The surface this nanobody covers is a face of β-strands, flanked by a tyrosine-bearing loop and a stretch near the C terminus. It belongs to a bacterial RelE/ParE family toxin from a type II toxin-antitoxin system. All structures and outcomes here are computed, and experiments might find otherwise.

Target sequence: MLNPNLSKQSAKFLRRLSKGQPKHAKQIAMKLVELVSNPRPHDCAELKGYDYLRVDVGEYRIIYTFDDTTLFVDLIGKRNDDEIYEYSNGSRNAKFLTVV

Starting nanobody: DVQLVESGGGLVQPGGSLRLSCAYSGSTDDINGVDWYRQAPGKERELVAGIRILGFGRADSTNYADSVKGRFTISRDSAKNTVYLQMNSLKPEDTAVYYCNAVIILPGGTRHYWGQGTQVTVSS

Co-folded model of the target and the binder:
């Protein structure tokens, strides 16, 4: 069993979600309990080009990593499946896209 | 938003060295990685080297394209908000425009910020 370590962003997101959408917050918490016992469930996927893992819980996504002792929960938030935003010097207008 | 400025390109002889800089500014605390890409005329843009900024106090992770391993080194100076690409033993096939790319990973997708590029020319 891994020890969960939530980022500030992940903890804050869950606290706010618990107040407004308690059923959704419970579903995410149940998924986190699963991840501490099995950090590579059938429904996880790698974030291409990065060493992060992701799982989806309804309209939400958990982005995480782990080592031998710890589940690092880097981000929790609403998913918007495969959306990539490209910006040039802070402005969205460039065709220098990366999708690899 | 993040802005990036590449510098350090130029003309160099084969076997020479250059150090590229990628200075980033703006919302820099959220950056999860910085990559160097290059694009030669008539070719597709290709990944050269990347640095990953891991949270929870973990050390940066680096990776390299096979064609540059042992010759190029990516590094980061977080105090200066700058990523470097040290390029040694340069070859004519390294001639390209070099772009840095900052990545912010979000639950809803990824955001990629590009600089305008710096030309590297390796020629006799």
């Amino acid at each position: 069993m891994l020890n969960p370590n939530l980022s500030k962003q992940s903890a804050k997101f869950l606290r706010r979600l618990s107040k407004g959408q308690p059923k959704h917050a419970k579903q995410i918490a149940m998924k986190l309990v699963e991840l501490v016992s099995n950090p590579r469930p059938h429904d996880c996927a790698e974030l291409k080009g990065y060493d992060y893992l992701r799982v989806d819980v309804g309209e939400y996504r958990i982005i995480y990593t782990f080592d031998d002792t710890t589940l690092f929960v880097d981000l929790i938030g609403k998913r918007n499946d495969d959306e990539i935003y490209e910006y040039s010097n802070g402005s969205r207008n460039a065709k220098f896209l990366t999708v690899v | 938003d993040v802005q990036l400025v590449e510098s350090g390109g130029g003309l160099v002889q084969p076997g020479g060295s250059l150090r590229l800089s990628c200075a980033y500014s703006g919302s820099t605390d959220d950056i999860n990685g910085v990559d160097w890409y290059r694009q030669a005329p008539g070719k597709e843009r290709e990944l050269v080297a990347g640095i990953r900024i891991l949270g929870f106090g973990r050390a940066d992770s680096t990776n390299y394209a096979d064609s540059v391993k042992g010759r190029f080194t990516i590094s980061r100076d977080s105090a200066k908000n700058t990523v470097y690409l040290q390029m040694n033993s340069l070859k004519p096939e390294d001639t390209a425009v070099y772009y840095c790319n900052a990545v912010i990973i979000l639950p809803g997708g990824t955001r990629h910020y590009w600089g305008q590029g710096t030309q590297v020319t390796v020629s006799s």

Numbering runs sequentially along each chain, without an antibody scheme. At the outset, the binder's CDR2 lies against the strands and loop, while CDR3 reaches from the loop to the C-terminal stretch. This design is the current lead until a candidate outranks it.

The first candidate swaps L to G at position 106, T to R at 110 and H to N at 112, all in CDR3. It ranks lower. Binder R110 forms salt bridges with target D81 and E83, but the backbone hydrogen bonds from positions 110 and 112 to target E83, Y85 and Y87 disappear, and the binder docks differently. The charge pairs apparently cannot replace that backbone pairing.

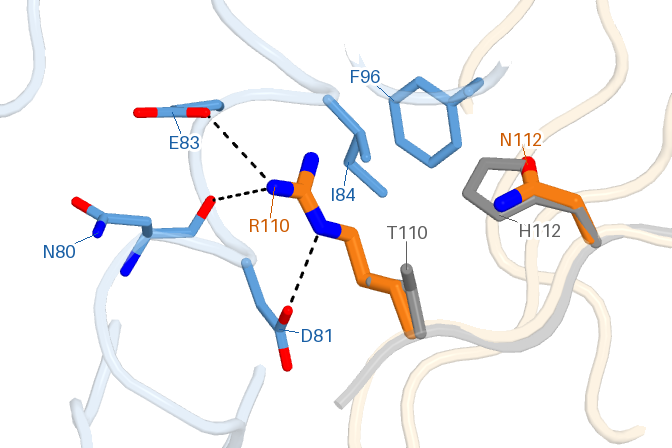
T to R at 110 and H to N at 112 near target D81, E83 and F96, with the old binder laid onto the new pose, old side chains gray, new ones orange and target residues blue. In every panel, a dashed line is a polar contact in that particular model; some don't hold up in repeat predictions, and the text doesn't count them.

Swapping F to Y at position 56, in CDR2, brings a large predicted loss. Binder F56 nestles among target N5, L6, S7, F72, V73 and D74. Tyrosine adds a hydrogen bond to the backbone of target V73, but the pose shifts and binder I105 leaves target Y50. Accommodating the hydroxyl may pull the binder out of place.

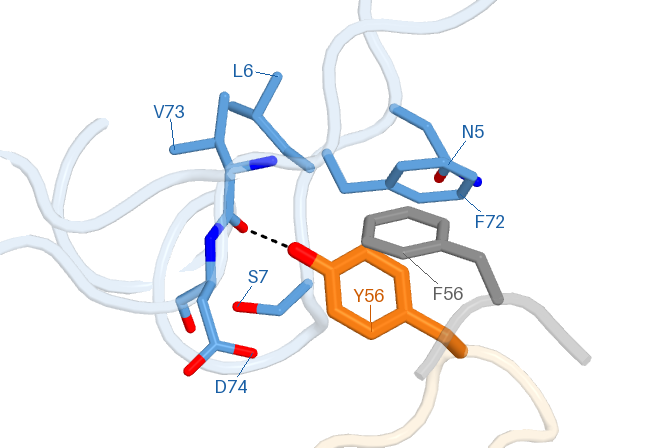
F to Y at 56 among target N5, L6, S7, F72, V73 and D74.

Next come G to F at position 108, G to I at 109 and R to I at 111, in CDR3. The modelled interface improves. Where the glycines only grazed the target, F108 now lies against target R61, K78 and R79, and I109 against target D82, F96 and L97. Binder I111 keeps target Y85 and trades Y87 for F96 as the pose shifts. Burying more nonpolar surface probably helps, and all three swaps enter the current lead.

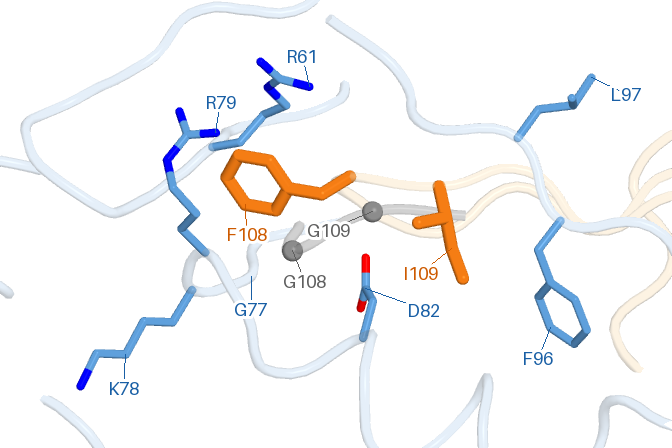
G to F at 108 and G to I at 109 beside target R61, K78, R79, D82, F96 and L97.

With L to I at position 54 in CDR2 and Y to I at 113 in CDR3, predicted affinity falls sharply. Position 54 stays peripheral, while 113 keeps target N93 but loses A94, and neighbouring backbone bonds change partners. These modest changes do not explain so large a drop.

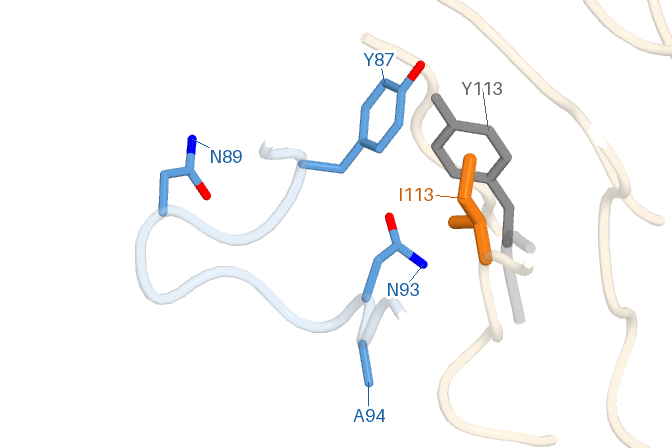
Y to I at 113 near target N93 and A94.

The swap of T to L at position 110, in CDR3, scores above the current lead. Both residues touch target Y50, but leucine reaches target V100 instead of V99, and its backbone bond moves from target L97 to T98. Binder D1 also gains a salt bridge with target K95. A longer nonpolar side chain seems to suit the space between tyrosine and valine, and L110 is carried forward.

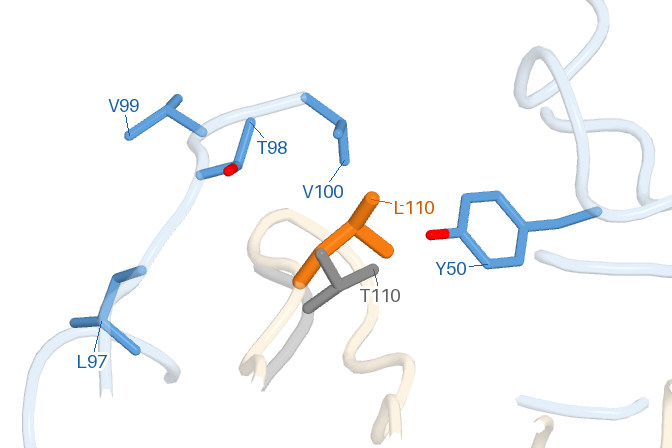
T to L at 110 beside target Y50 and L97 through V100.

Changing L to S at position 110 gives a predicted loss. Serine touches neither target Y50 nor V100, and its backbone bond returns to target L97. This supports a role for leucine's hydrophobic bulk.

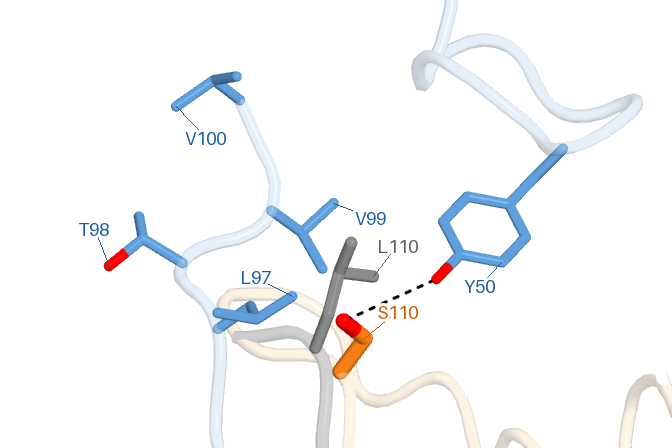
L to S at 110 beside target Y50 and L97 through V100.

A candidate with G to R at position 55, in CDR2, ranks about level with the current lead. Glycine had no lasting contact, whereas arginine touches target L75 and forms a salt bridge with target D74. Losses elsewhere, including contacts with target K95 and V100, may offset this. The swap is not kept.

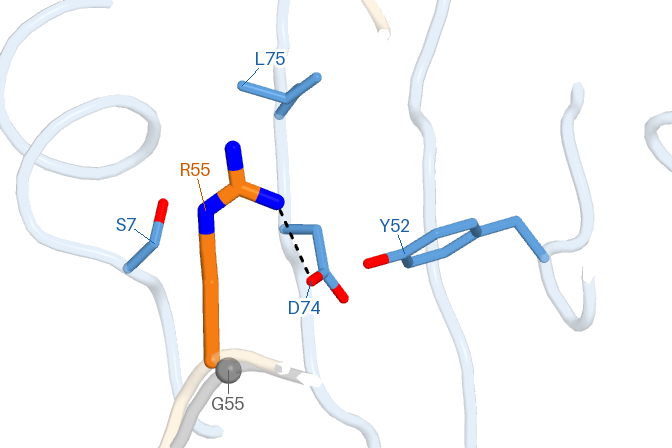
G to R at 55 near target D74 and L75.

Pairing G to R at position 55 with D to S at 30, in CDR1, also leaves predicted affinity about unchanged. Binder R55 again pairs with target D74, which binder R58 already engages in the current lead, so the extra charge may be redundant. Neither swap is kept.

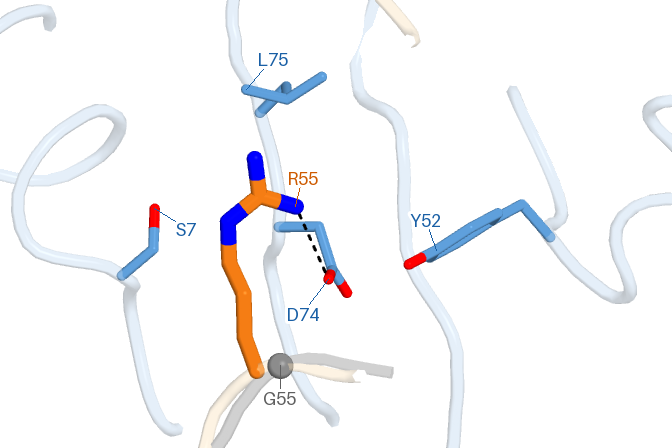
G to R at 55 with target S7, Y52, D74 and L75.

On its own, D to S at position 30 makes no appreciable predicted difference. Neither residue holds a contact with the target, and aspartate stays.

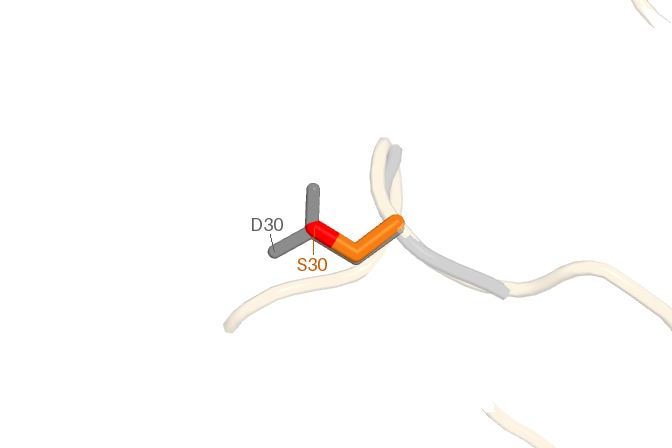
D to S at 30, with no target residue close enough to draw.

When position 109 goes from I back to G, the modelled interface deteriorates greatly. Isoleucine rested against target D82 and L97, with a backbone bond to D82, while glycine only brushes target D82 and E83. The pose shifts, and binder F108 loses target R61. This single reversal suggests that isoleucine steadies CDR3 through both bulk and reduced flexibility.

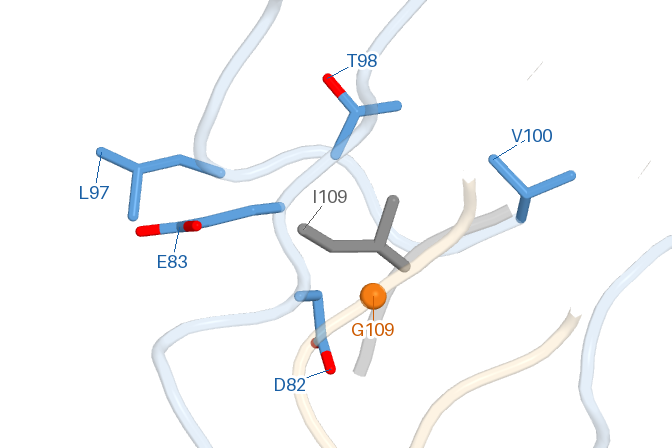
I to G at 109 near target D82, E83 and L97.

Swapping L to H at position 106, in CDR3, scores about the same. Histidine keeps leucine's contact with target D82, adds a hydrogen bond to it and reaches target Y85. However, binder F108 loses its own bond to that aspartate, so the exchange may be even. Leucine remains.

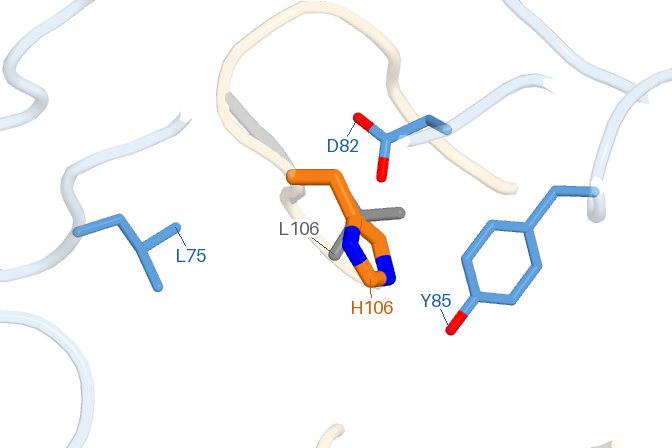
L to H at 106 beside target L75, D82 and Y85.

The next candidate combines R to H at position 52 in CDR2 with I to K at 109 and Y to N at 113 in CDR3. It ranks lower. Binder H52 still touches target Y50 but lacks arginine's hydrogen bond to the backbone of target G49, and N113 largely gives up tyrosine's contact with target K95. A salt bridge from binder K109 to target E86 apparently fails to compensate.

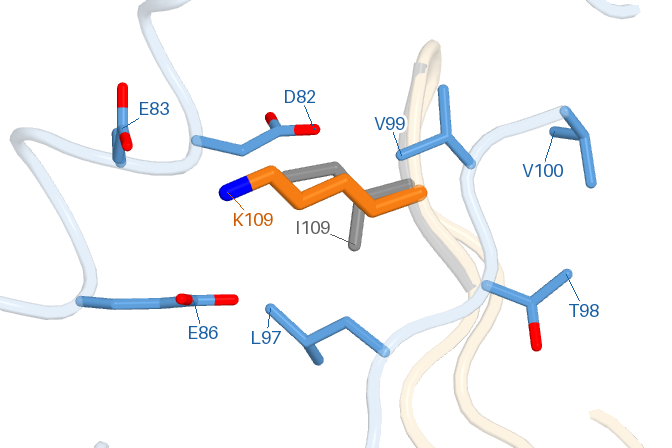
I to K at 109 near target D82, E86 and L97.

Three CDR3 swaps, V to I at position 103, L to Y at 106 and P to G at 107, produce a large predicted loss. No reliable binding arrangement emerges. In the current lead, these positions meet target Y50, D82, and L75 with G77, respectively, and the backbone of P107 bonds to target R61. Crowding or the loss of proline's rigidity could be responsible.

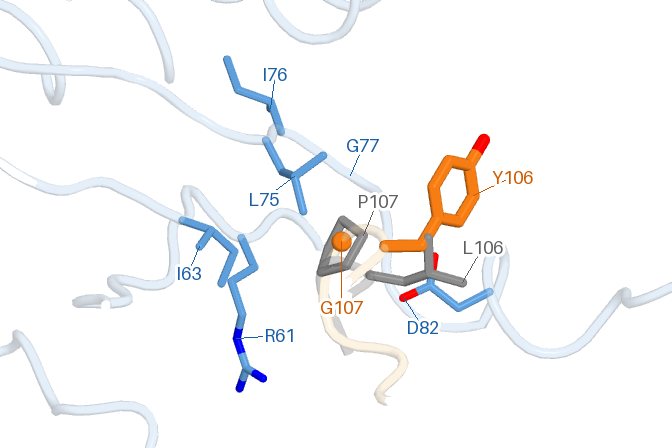
P to G at 107 and L to Y at 106, laid onto the earlier design's pose near target R61, L75, G77 and D82.

With R to S at position 52 and F to N at 108, the candidate scores far below the current lead. Binder S52 loses target G49 and Y50. Binder N108 hydrogen-bonds to target R61 and K78, but its backbone partner changes from target V100 to Y85 as the pose shifts. Small polar residues seem poor substitutes here, though their effects cannot be separated.

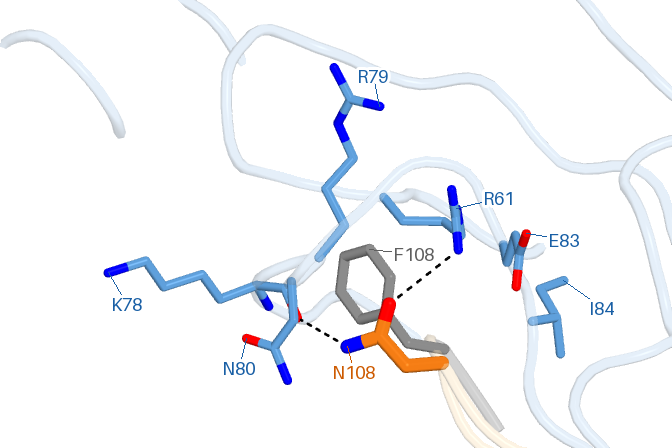
F to N at 108 near target R61, K78 and R79, with the old binder laid onto the new pose.

In CDR2, I to F at position 53 and F to M at 56 leave the ranking essentially unchanged. Position 53 still only skims target Y52. Methionine retains target S7, F72 and D74 while losing N5, L6 and V73, so a flexible nonpolar chain may fill this site adequately. Neither swap is adopted.

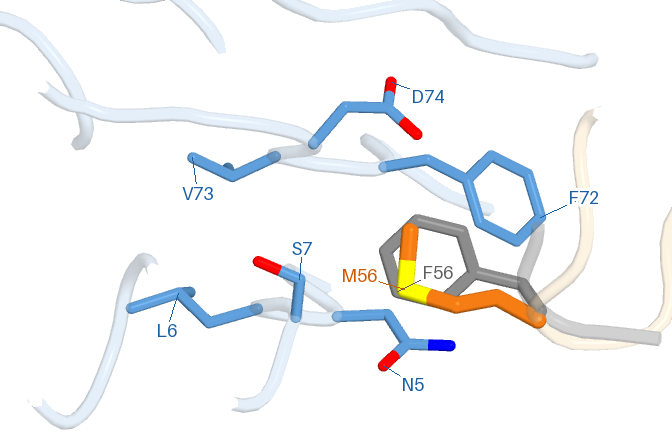
F to M at 56 among target N5, L6, S7, F72, V73 and D74.

Predicted affinity falls steeply with F to I at position 56 and R to Y at 58, also in CDR2. The binder cannot be placed with confidence. In the current lead, R58 hydrogen-bonds to target T65, touches F72 and pairs with D74. Tyrosine cannot supply its charge, and branched isoleucine may fit the adjacent site poorly.

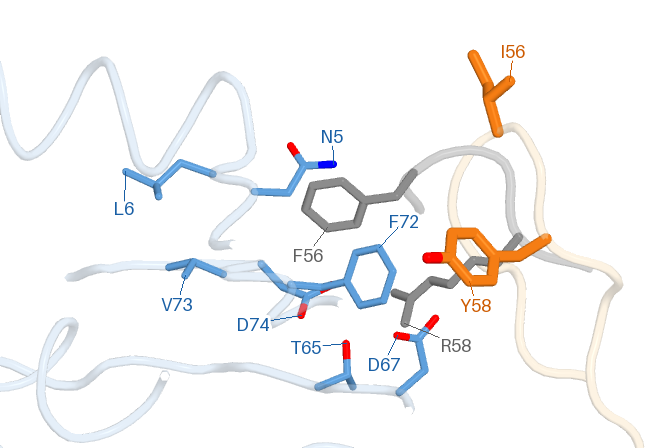
F to I at 56 and R to Y at 58, laid onto the earlier design's pose near target T65, F72 and D74.

Swapping G to A at position 33 in CDR1 and I to Q at 104 in CDR3 yields a predicted gain. Neither position had a lasting contact. Now the methyl group of A33 meets target Y50, Q104 lightly touches target Y85, and binder I109 also settles against that tyrosine. Closer packing around both rings may explain the gain, and both swaps join the current lead.

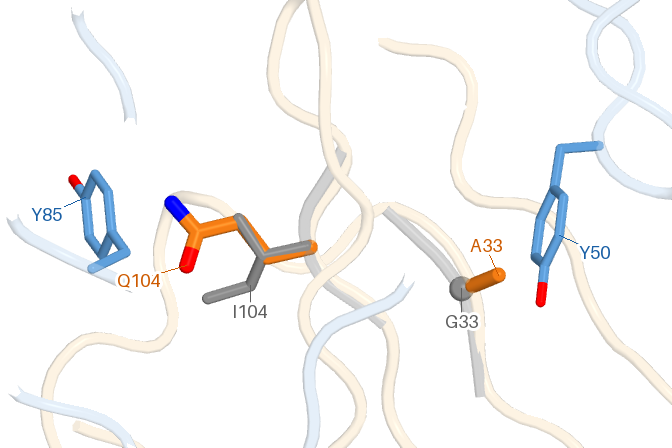
G to A at 33 and I to Q at 104 with target Y50 and Y85.

A candidate with R to K at position 52, I to N at 53 and I to P at 109 ranks far lower. Its placement is too uncertain to read contacts from. Lysine may not reproduce arginine's bond to target G49, and proline may distort CDR3 where isoleucine met target D82, Y85 and L97.

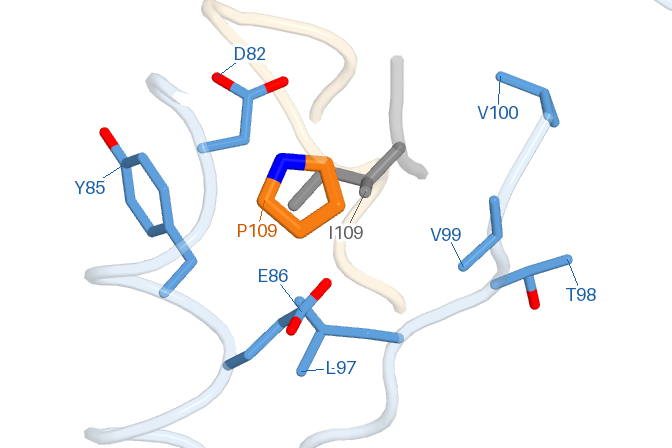
I to P at 109, laid onto the earlier design's pose near target D82, Y85 and L97.

With R to Y at position 58 and L to F at 110, the modelled interface deteriorates severely. Again there is no dependable pose. Phenylalanine might crowd target Y50 and V100, but the other candidate with tyrosine at 58 fared similarly, which casts suspicion on losing the salt bridge to target D74.

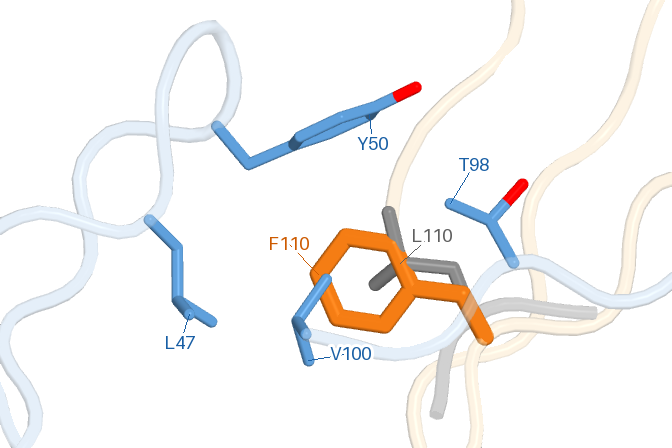
L to F at 110, laid onto the earlier design's pose near target L47, Y50, T98 and V100.

The best design overall carries A33, Q104, F108, I109, L110 and I111. It ranks far above the start, and its interface is predicted with confidence.

Final nanobody: DVQLVESGGGLVQPGGSLRLSCAYSGSTDDINAVDWYRQAPGKERELVAGIRILGFGRADSTNYADSVKGRFTISRDSAKNTVYLQMNSLKPEDTAVYYCNAVQILPFILIHYWGQGTQVTVSS

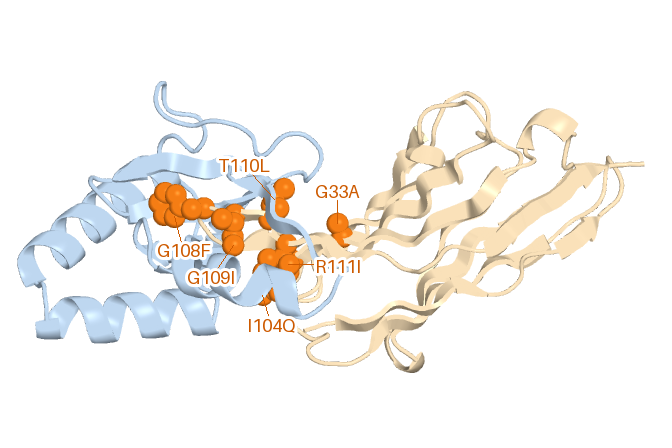
The final complex, with the target pale blue, the binder pale orange and side chains that differ from the start as orange spheres.

For this target, the predictions favor a hydrophobic CDR3 whose backbone pairs with target A94, F96, T98 and V100. Binder F108 covers target R61, K78 and R79 beside binder P107. The best individually supported choices are isoleucine at 109, against target D82, Y85 and L97, and leucine at 110, between target Y50 and V100. Binder A33, V103 and I105 add nonpolar cover to target Y50.

In CDR2, the predictions favor a nonpolar residue at 56 beside target F72, either phenylalanine or possibly methionine. They also favor arginines at 52 and 58, for the backbone of target G49 and the charge of target D74, although these were only ever replaced alongside other swaps. They argue against tyrosine at 56, glycine at 109 and serine at 110, and against trusting a new salt bridge or hydrogen bond that comes at the expense of existing packing and backbone pairing.